The target is a universal stress protein from Sulfolobaceae, possibly a single domain of it.

Target sequence: MRVIIGYDGSEQARRALNFAKNLLIPINPQEIEPLRQPDEIYIVTVINERKQTPDQVVINKEKAKQIQLDALGELRGYSVKAEIVEGKNVSDSILNVCYQIGCDLIIVGSRGLTGVKGAVLGSVSSELLAKTKVPLLVVK

Starting minibinder sequence: DVRQVKIDGKQVITLPDFDLVLPNAQSPDAFRAISQEELDRQLRVARRVLGRPDLVLEVFEEPAPGGAVDVTLVVRPRPQ

Structure prediction before any mutation:
């Protein structure tokens, strides 16, 4: 499968990433059946342009690189690609990456850095739920 | 423990640790537009995520205004 994990470095996003290991096939699975191919994982971090000055864009790109390095460290042994994208809407950016790569599944946490405290779903997960045309896994 | 709800024409399967959202067709026209490959993908993903290789895709038809028919696609266990 081609799988997108939306990752913003939050605790909820980290929980979602670690949960995904329960269903993802690593590069070198120790299986009797050699026909199982590793899953392709795209870790998508979106830099939201709506509330940033040009100087903040540079700082936020460096933060996104550190977020991606953290995710890559958690997914050692998996086929992982880093995707740092800039966009005005986080959910649309994730969907656009999914559409471009032909993804099979989107995985996100129920809340993230942009979510409202105390809400069951954050703005990103609720927008994805409303808009997605591919399966979506929301990890609680 | 598994609960099945529909939200905005999508099947949402709720478990304690996660929700799985399956985008399904809501109308005969949307159903005709869905490729078999898309249906097979959704079923394959659901089987993997839920650990249930016995899941099947079922089609439900309901009467709609103007003599039309509403079509709903649902992933569920098949009793066989």
């Amino acid at each position: 499968m081609r799988v997108i994990i939306g990752y913003d470095g939050s605790e909820q996003a980290r929980r979602a990433l670690n949960f995904a290991k329960n269903l993802l096939i690593p590069i070198n699975p120790q299986e009797i059946e050699p026909l199982r191919q590793p899953d392709e994982i795209y870790i998508v971090t979106v830099i939201n342009e709506r509330k940033q000055t040009p100087d903040q864009v540079v700082i936020n790109k460096e933060k996104a690189k550190q977020i991606q390095l953290d995710a890559l460290g958690e997914l050692r042994g998996y086929s992982v690609k880093a995707e740092i994208v800039e966009g005005k809407n986080v959910s649309d950016s994730i969907l656009n990456v999914c559409y471009q790569i032909g993804c099979d599944l989107i995985i996100v946490g129920s809340r993230g850095l942009t979510g409202v405290k105390g809400a069951v779903l954050g703005s990103v997960s609720s927008e994805l739920l409303a808009k997605t045309k591919v399966p979506l896994l929301v990890v609680k | 423990d598994v609960r099945q709800v529909k939200i905005d024409g999508k099947q949402v399967i709720t478990l304690p640790d996660f929700d799985l959202v399956l985008p399904n067709a809501q109308s005969p026209d949307a159903f005709r537009a869905i490729s078999q490959e898309e249906l097979d993908r959704q079923l394959r993903v659901a089987r993997r995520v839920l650990g249930r290789p016995d899941l099947v895709l079922e089609v439900f038809e309901e009467p709609a205004p103007g003599g039309a028919v509403d079509v709903t696609l649902v992933v569920r266990p098949r009793p066989q």

All structures and binding effects described here are computed, and none has been measured.

The first mutant, L20A, is predicted to bind much more weakly than the starting design, which remains the parent. Binder Leu20, in the third strand, only grazes target Leu136, and alanine grazes Leu136 and Leu137. Binder Arg48 loses its packing against target Leu23, while Val45 gains Met1. These small shifts hardly explain the result; leucine may support the binder's own fold.

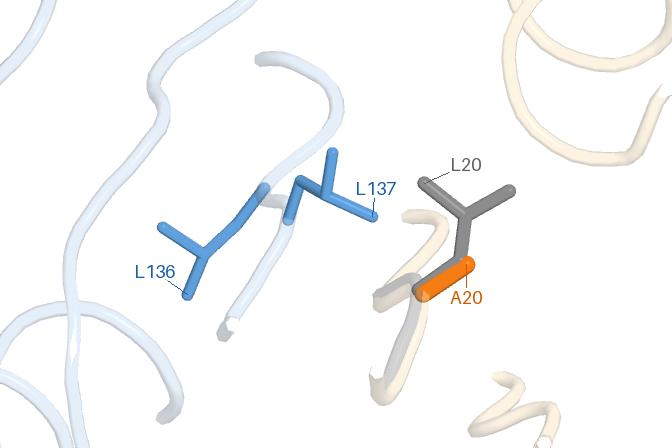
L20A near target Leu136 and Leu137, with the old side chain gray, the new one orange and target residues blue. In every panel, a dashed line is a polar contact in that particular model; a bond that most other predictions lack is treated as absent in the text.

For D17E, L20R and R44E together, the predicted effect is strongly negative, and no reliable complex is obtained. In the parent, loop residue Asp17 hydrogen-bonds backbone to backbone with target Lys140, and Arg44, in the first helix, brushes target Asp104. A charge near the target's leucines or a glutamate near Asp104 could each be costly.

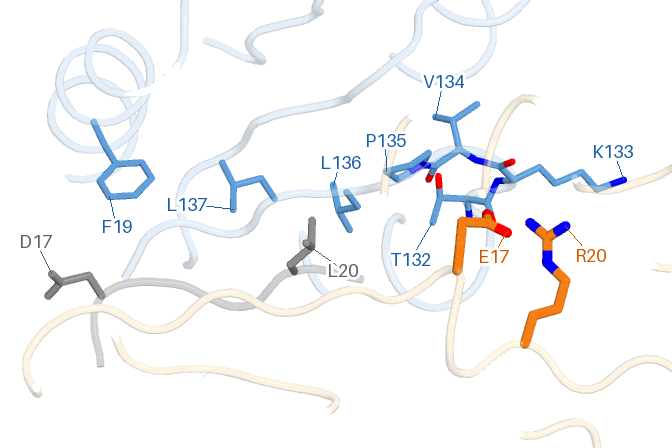
D17E and L20R overlaid on the parent's pose, near target Phe19 and Thr132 through Leu137.

The helix mutant E38L with R41Y is strongly disfavored by the calculation. Binder Arg41 forms a salt bridge with target Asp104 and a hydrogen bond to the Cys103 backbone. Tyrosine gives up both, although it hydrogen-bonds to Asp104 and reaches Pro135. Leu38 loses the glutamate's faint contact with target Lys133. Neither replacement can be blamed separately.

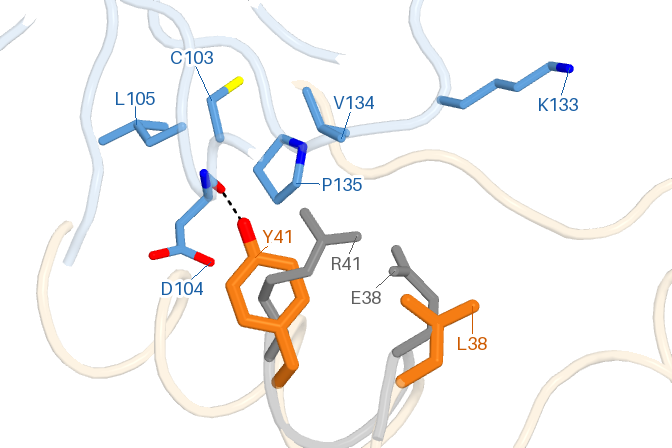
R41Y and E38L beside target Cys103 through Leu105 and Lys133 through Pro135.

Combining T14S, D17A and F18L leaves predicted binding about the same, and the parent is retained. Ser14 stays marginal, and Ala17 keeps the bond to target Lys140, which needs only main-chain atoms. Leu18 covers target Phe19 and Leu137 as phenylalanine does, suggesting that this hydrophobic patch does not require a ring.

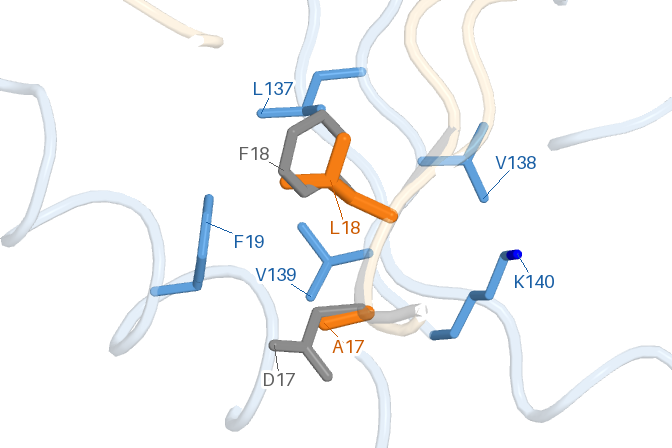
F18L and D17A near target Phe19 and Leu137 through Lys140.

L15V, F18P and V45N are together expected to hurt considerably, and the mutant cannot be placed with confidence. The parent's Leu15 backbone bonds to target Lys140, and Val45 lies against Asp104, Leu105 and Pro135. Proline may distort the binder's third strand, and asparagine puts a polar group against a largely nonpolar surface.

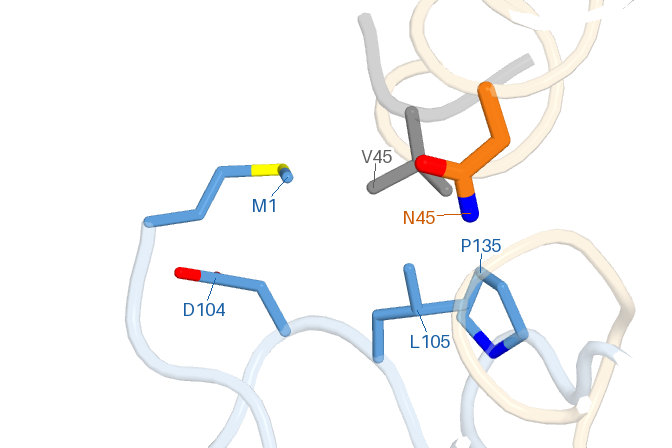
V45N overlaid on the parent's pose, near target Met1, Asp104, Leu105 and Pro135.

The mutant L15M is predicted to bind more tightly and becomes the parent. Met15, in the second strand, preserves the backbone hydrogen bond to target Lys140. Binder Leu20 now rests against target Leu137, while Val45 loses Asp104. The methionine side chain gains no target contact, so its benefit is probably indirect.

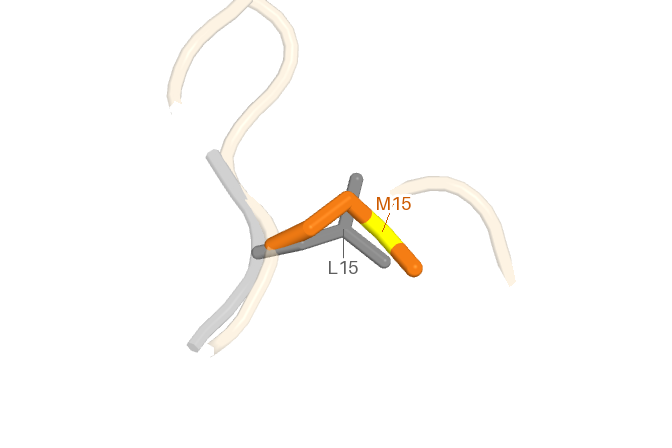
L15M, with no target residue close enough to be drawn.

F18G with V21P is computed to be highly unfavorable and yields no dependable binding geometry. Binder Val21 contacts target Leu129 and Leu136 and pairs with the Leu136 backbone. Proline lacks the amide hydrogen used in strand pairing, and glycine leaves nothing to cover target Phe19 and Leu137. Either could undermine the interface.

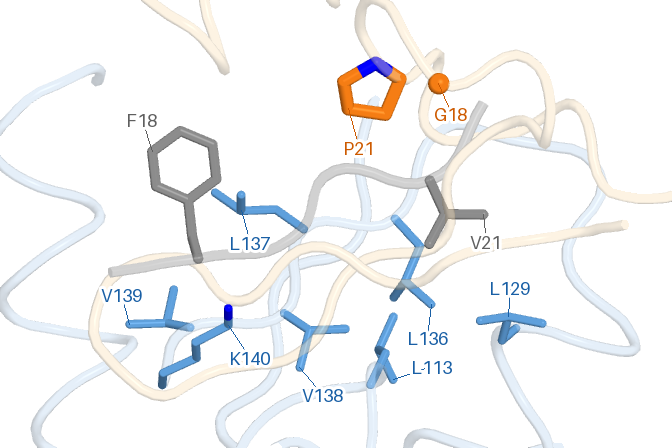
V21P and F18G overlaid on the parent's pose, near target Leu113, Leu129 and Leu136 through Lys140.

The predicted effect of D19N, L22A and R48K is large and negative. In the third strand, Asn19 keeps the backbone pairing with target Val138 but loses the aspartate's salt bridge to Lys140 and its contacts with Leu113. Ala22 no longer reaches target Pro135. In the helix, Lys48 retains the salt bridge to target Asp39 but gives up packing against Leu23 and Ile25. Individually conservative replacements may add up here.

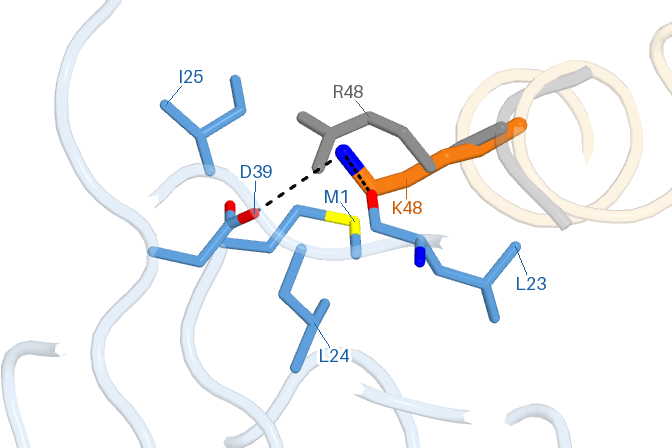
R48K beside target Met1, Leu23, Leu24, Ile25 and Asp39.

D19M alone is predicted to bind more weakly. Methionine still pairs with target Val138 and lies along Lys140, but the salt bridge and Leu113 contacts disappear. Binder Lys10 also loses target Leu129, and Leu20 loses Leu137. The new nonpolar contact apparently falls short of compensating.

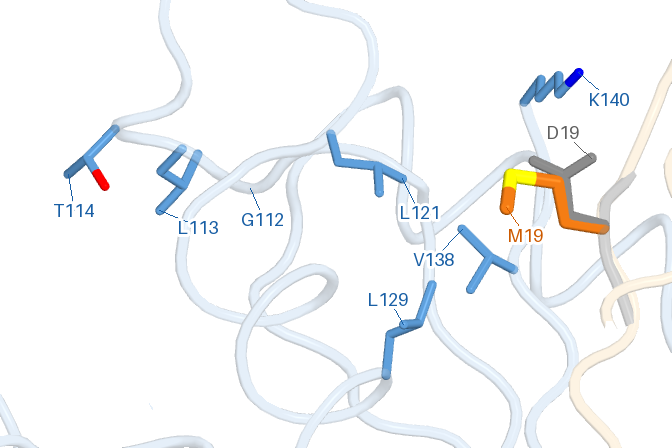
D19M near target Gly112 through Thr114, Leu121, Leu129, Val138 and Lys140.

D19W is computed to be roughly neutral and is not adopted. Tryptophan also forfeits the salt bridge, and binder Met15 loses its bond to target Lys140. Unlike methionine, however, the broad indole ring reaches target Leu121 and Leu129, which plausibly offsets the losses.

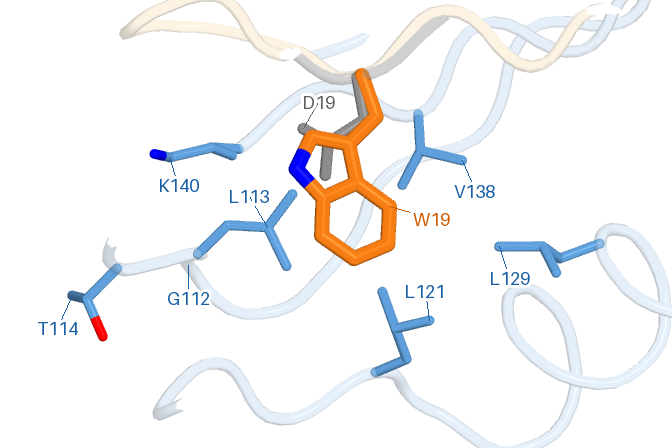
D19W near target Gly112 through Thr114, Leu121, Leu129, Val138 and Lys140.

The calculation disfavors P16Y with R48H. Binder position 16, in a loop, only skims target Lys140 with either side chain. His48 keeps target Met1 and Leu23 but loses Ile25 and the salt bridge to Asp39, as might be anticipated for a shorter, mostly uncharged residue. Its share of the effect is not isolated.

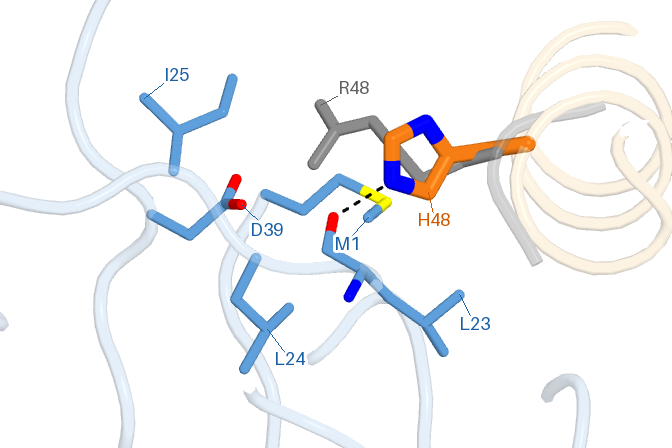
R48H beside target Met1, Leu23, Leu24, Ile25 and Asp39.

The mutant carrying D8S, P16V and P23I is predicted to bind far more weakly, and its placement is uncertain. In the parent, loop residue Asp8 touches target Leu129, and Pro23, in the third strand, fits against target Lys133, Val134 and Pro135. Removing both prolines may loosen the binder's backbone around its pairing strand.

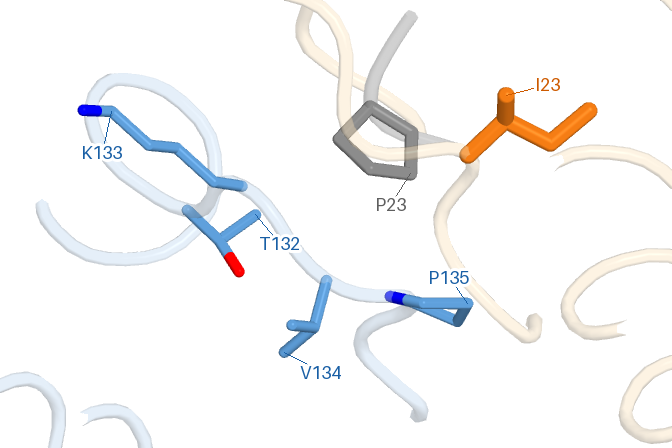
P23I overlaid on the parent's pose, near target Thr132 through Pro135.

P16F, D19I and V45A are jointly expected to hurt. Phe16 stays peripheral. Ile19 resembles the methionine, touching target Lys140 without a salt bridge and missing Leu121 and Leu129. The smaller Ala45 keeps target Pro135 but loses Leu105. Binder Arg41 gains a salt bridge to Asp104, evidently not enough to compensate.

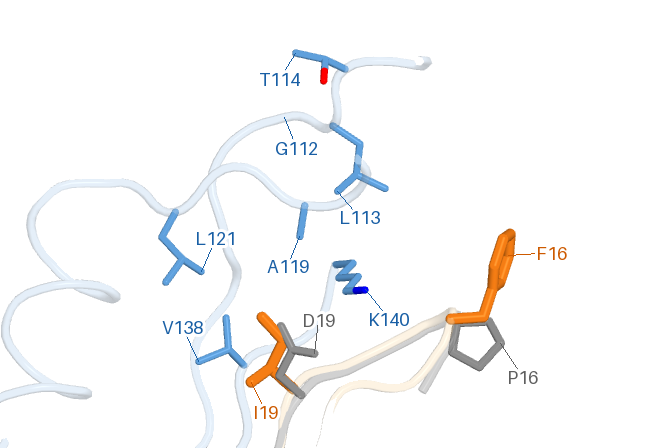
D19I and P16F near target Gly112 through Thr114, Ala119, Leu121, Val138 and Lys140.

D19W with Q42H is favored by the calculation, and this mutant becomes the parent. Trp19 contacts target Leu121, Leu129 and Lys140, while His42, in the helix, sits against Pro135 as glutamine does. Binder Arg41 gains Pro135, and Arg44 forms a salt bridge with Asp104. Since D19W alone is neutral, the gain appears to depend on His42, perhaps through a small repositioning of the helix.

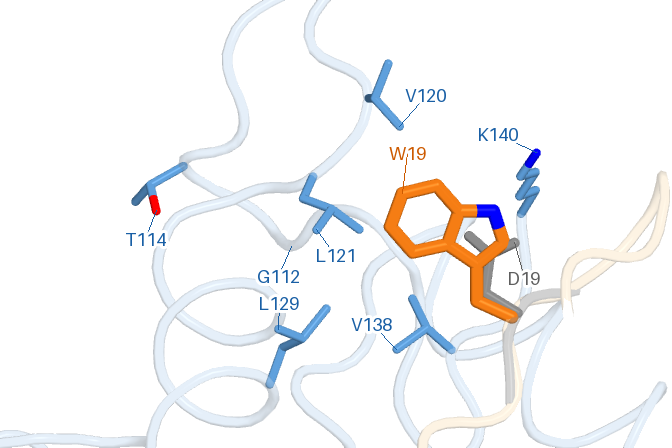
D19W near target Gly112, Thr114, Val120, Leu121, Leu129, Val138 and Lys140.

For T14I, D17E and I34S, the predicted effect is positive, and all are carried into the new parent. Glu17 keeps the backbone bond to target Lys140, and positions 14 and 34 make no persistent target contact before or after. Elsewhere, binder Ile7 regains target Leu129, Lys10 contacts Thr132 and Arg41 forms a salt bridge with Asp104. The benefit seems indirect and cannot be assigned to one replacement.

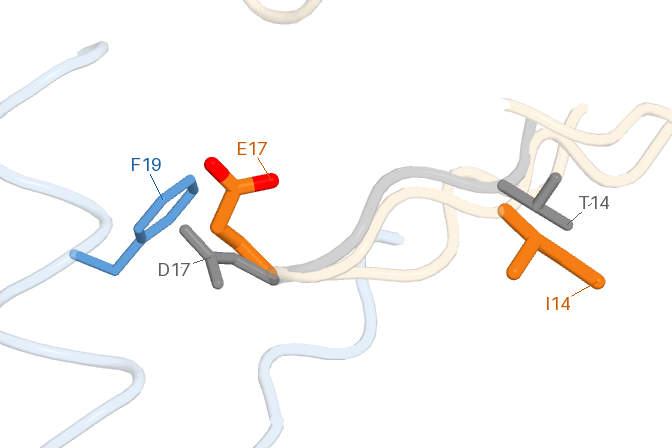
D17E and T14I, with target Phe19 drawn.

R41N with R48V makes little predicted difference, and the parent stands. Asn41 exchanges the salt bridge to target Asp104 for a hydrogen bond to its backbone. Val48 loses the Asp39 salt bridge but contacts target Met1 and Leu23. Neither arginine therefore seems essential in this background, so lost charge alone may not explain the earlier mutants at these positions.

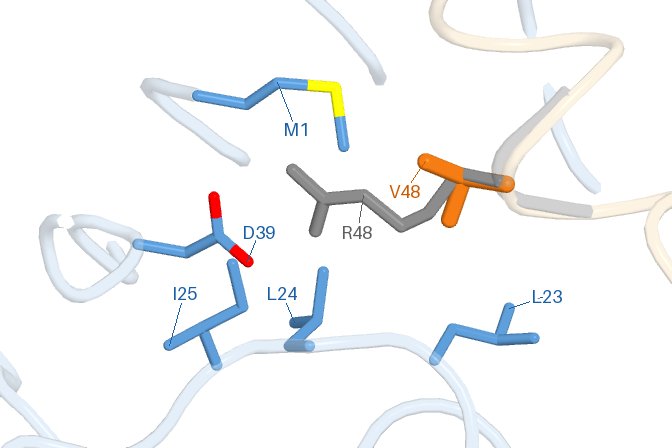
R48V beside target Met1, Leu23, Leu24, Ile25 and Asp39.

The best design carries T14I, L15M, D17E, D19W, I34S and Q42H. It is predicted to bind much more tightly than the starting design, with a confidently modelled interface.

Final sequence: DVRQVKIDGKQVIIMPEFWLVLPNAQSPDAFRASSQEELDRHLRVARRVLGRPDLVLEVFEEPAPGGAVDVTLVVRPRPQ

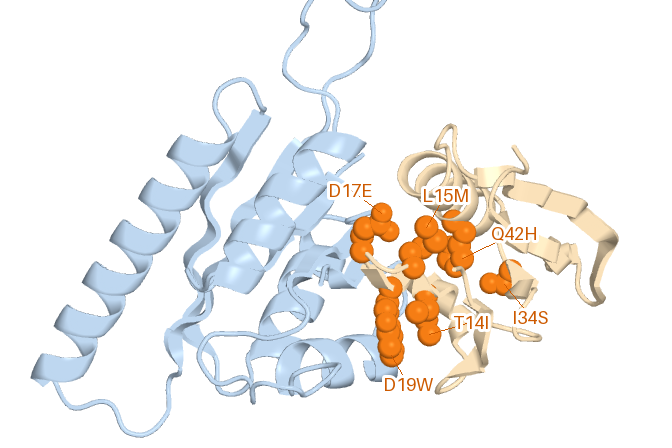
The final complex, with the target pale blue, the binder pale orange and side chains that differ from the start as orange spheres.

The predictions favor a binder that pairs a strand with the target, with binder positions 17, 19 and 21 bonding to the backbones of target Lys140, Val138 and Leu136. Position 17 tolerates varied side chains. Hydrophobic residues suit the rest of this strand: phenylalanine or leucine at 18 against target Phe19 and Leu137, leucine at 20 and 22, valine at 21 and proline at 23. Position 19 accepts either aspartate, for the salt bridge to Lys140, or tryptophan, large enough to reach Leu121 and Leu129. Methionine is preferred over leucine at 15.

On the helix, the favored design places His42 and Val45 against target Pro135 and Val49 against Leu23 and Leu137. Arginines at 41, 44 and 48 meet target Asp104 and Asp39, although those at 41 and 48 can give way together to asparagine and valine. The calculations argue against alanine at 20 and methionine at 19. With less certainty, because these occur only in combinations, they also discourage proline or glycine at 18, proline at 21, removal of Pro23, and small or polar residues at 45.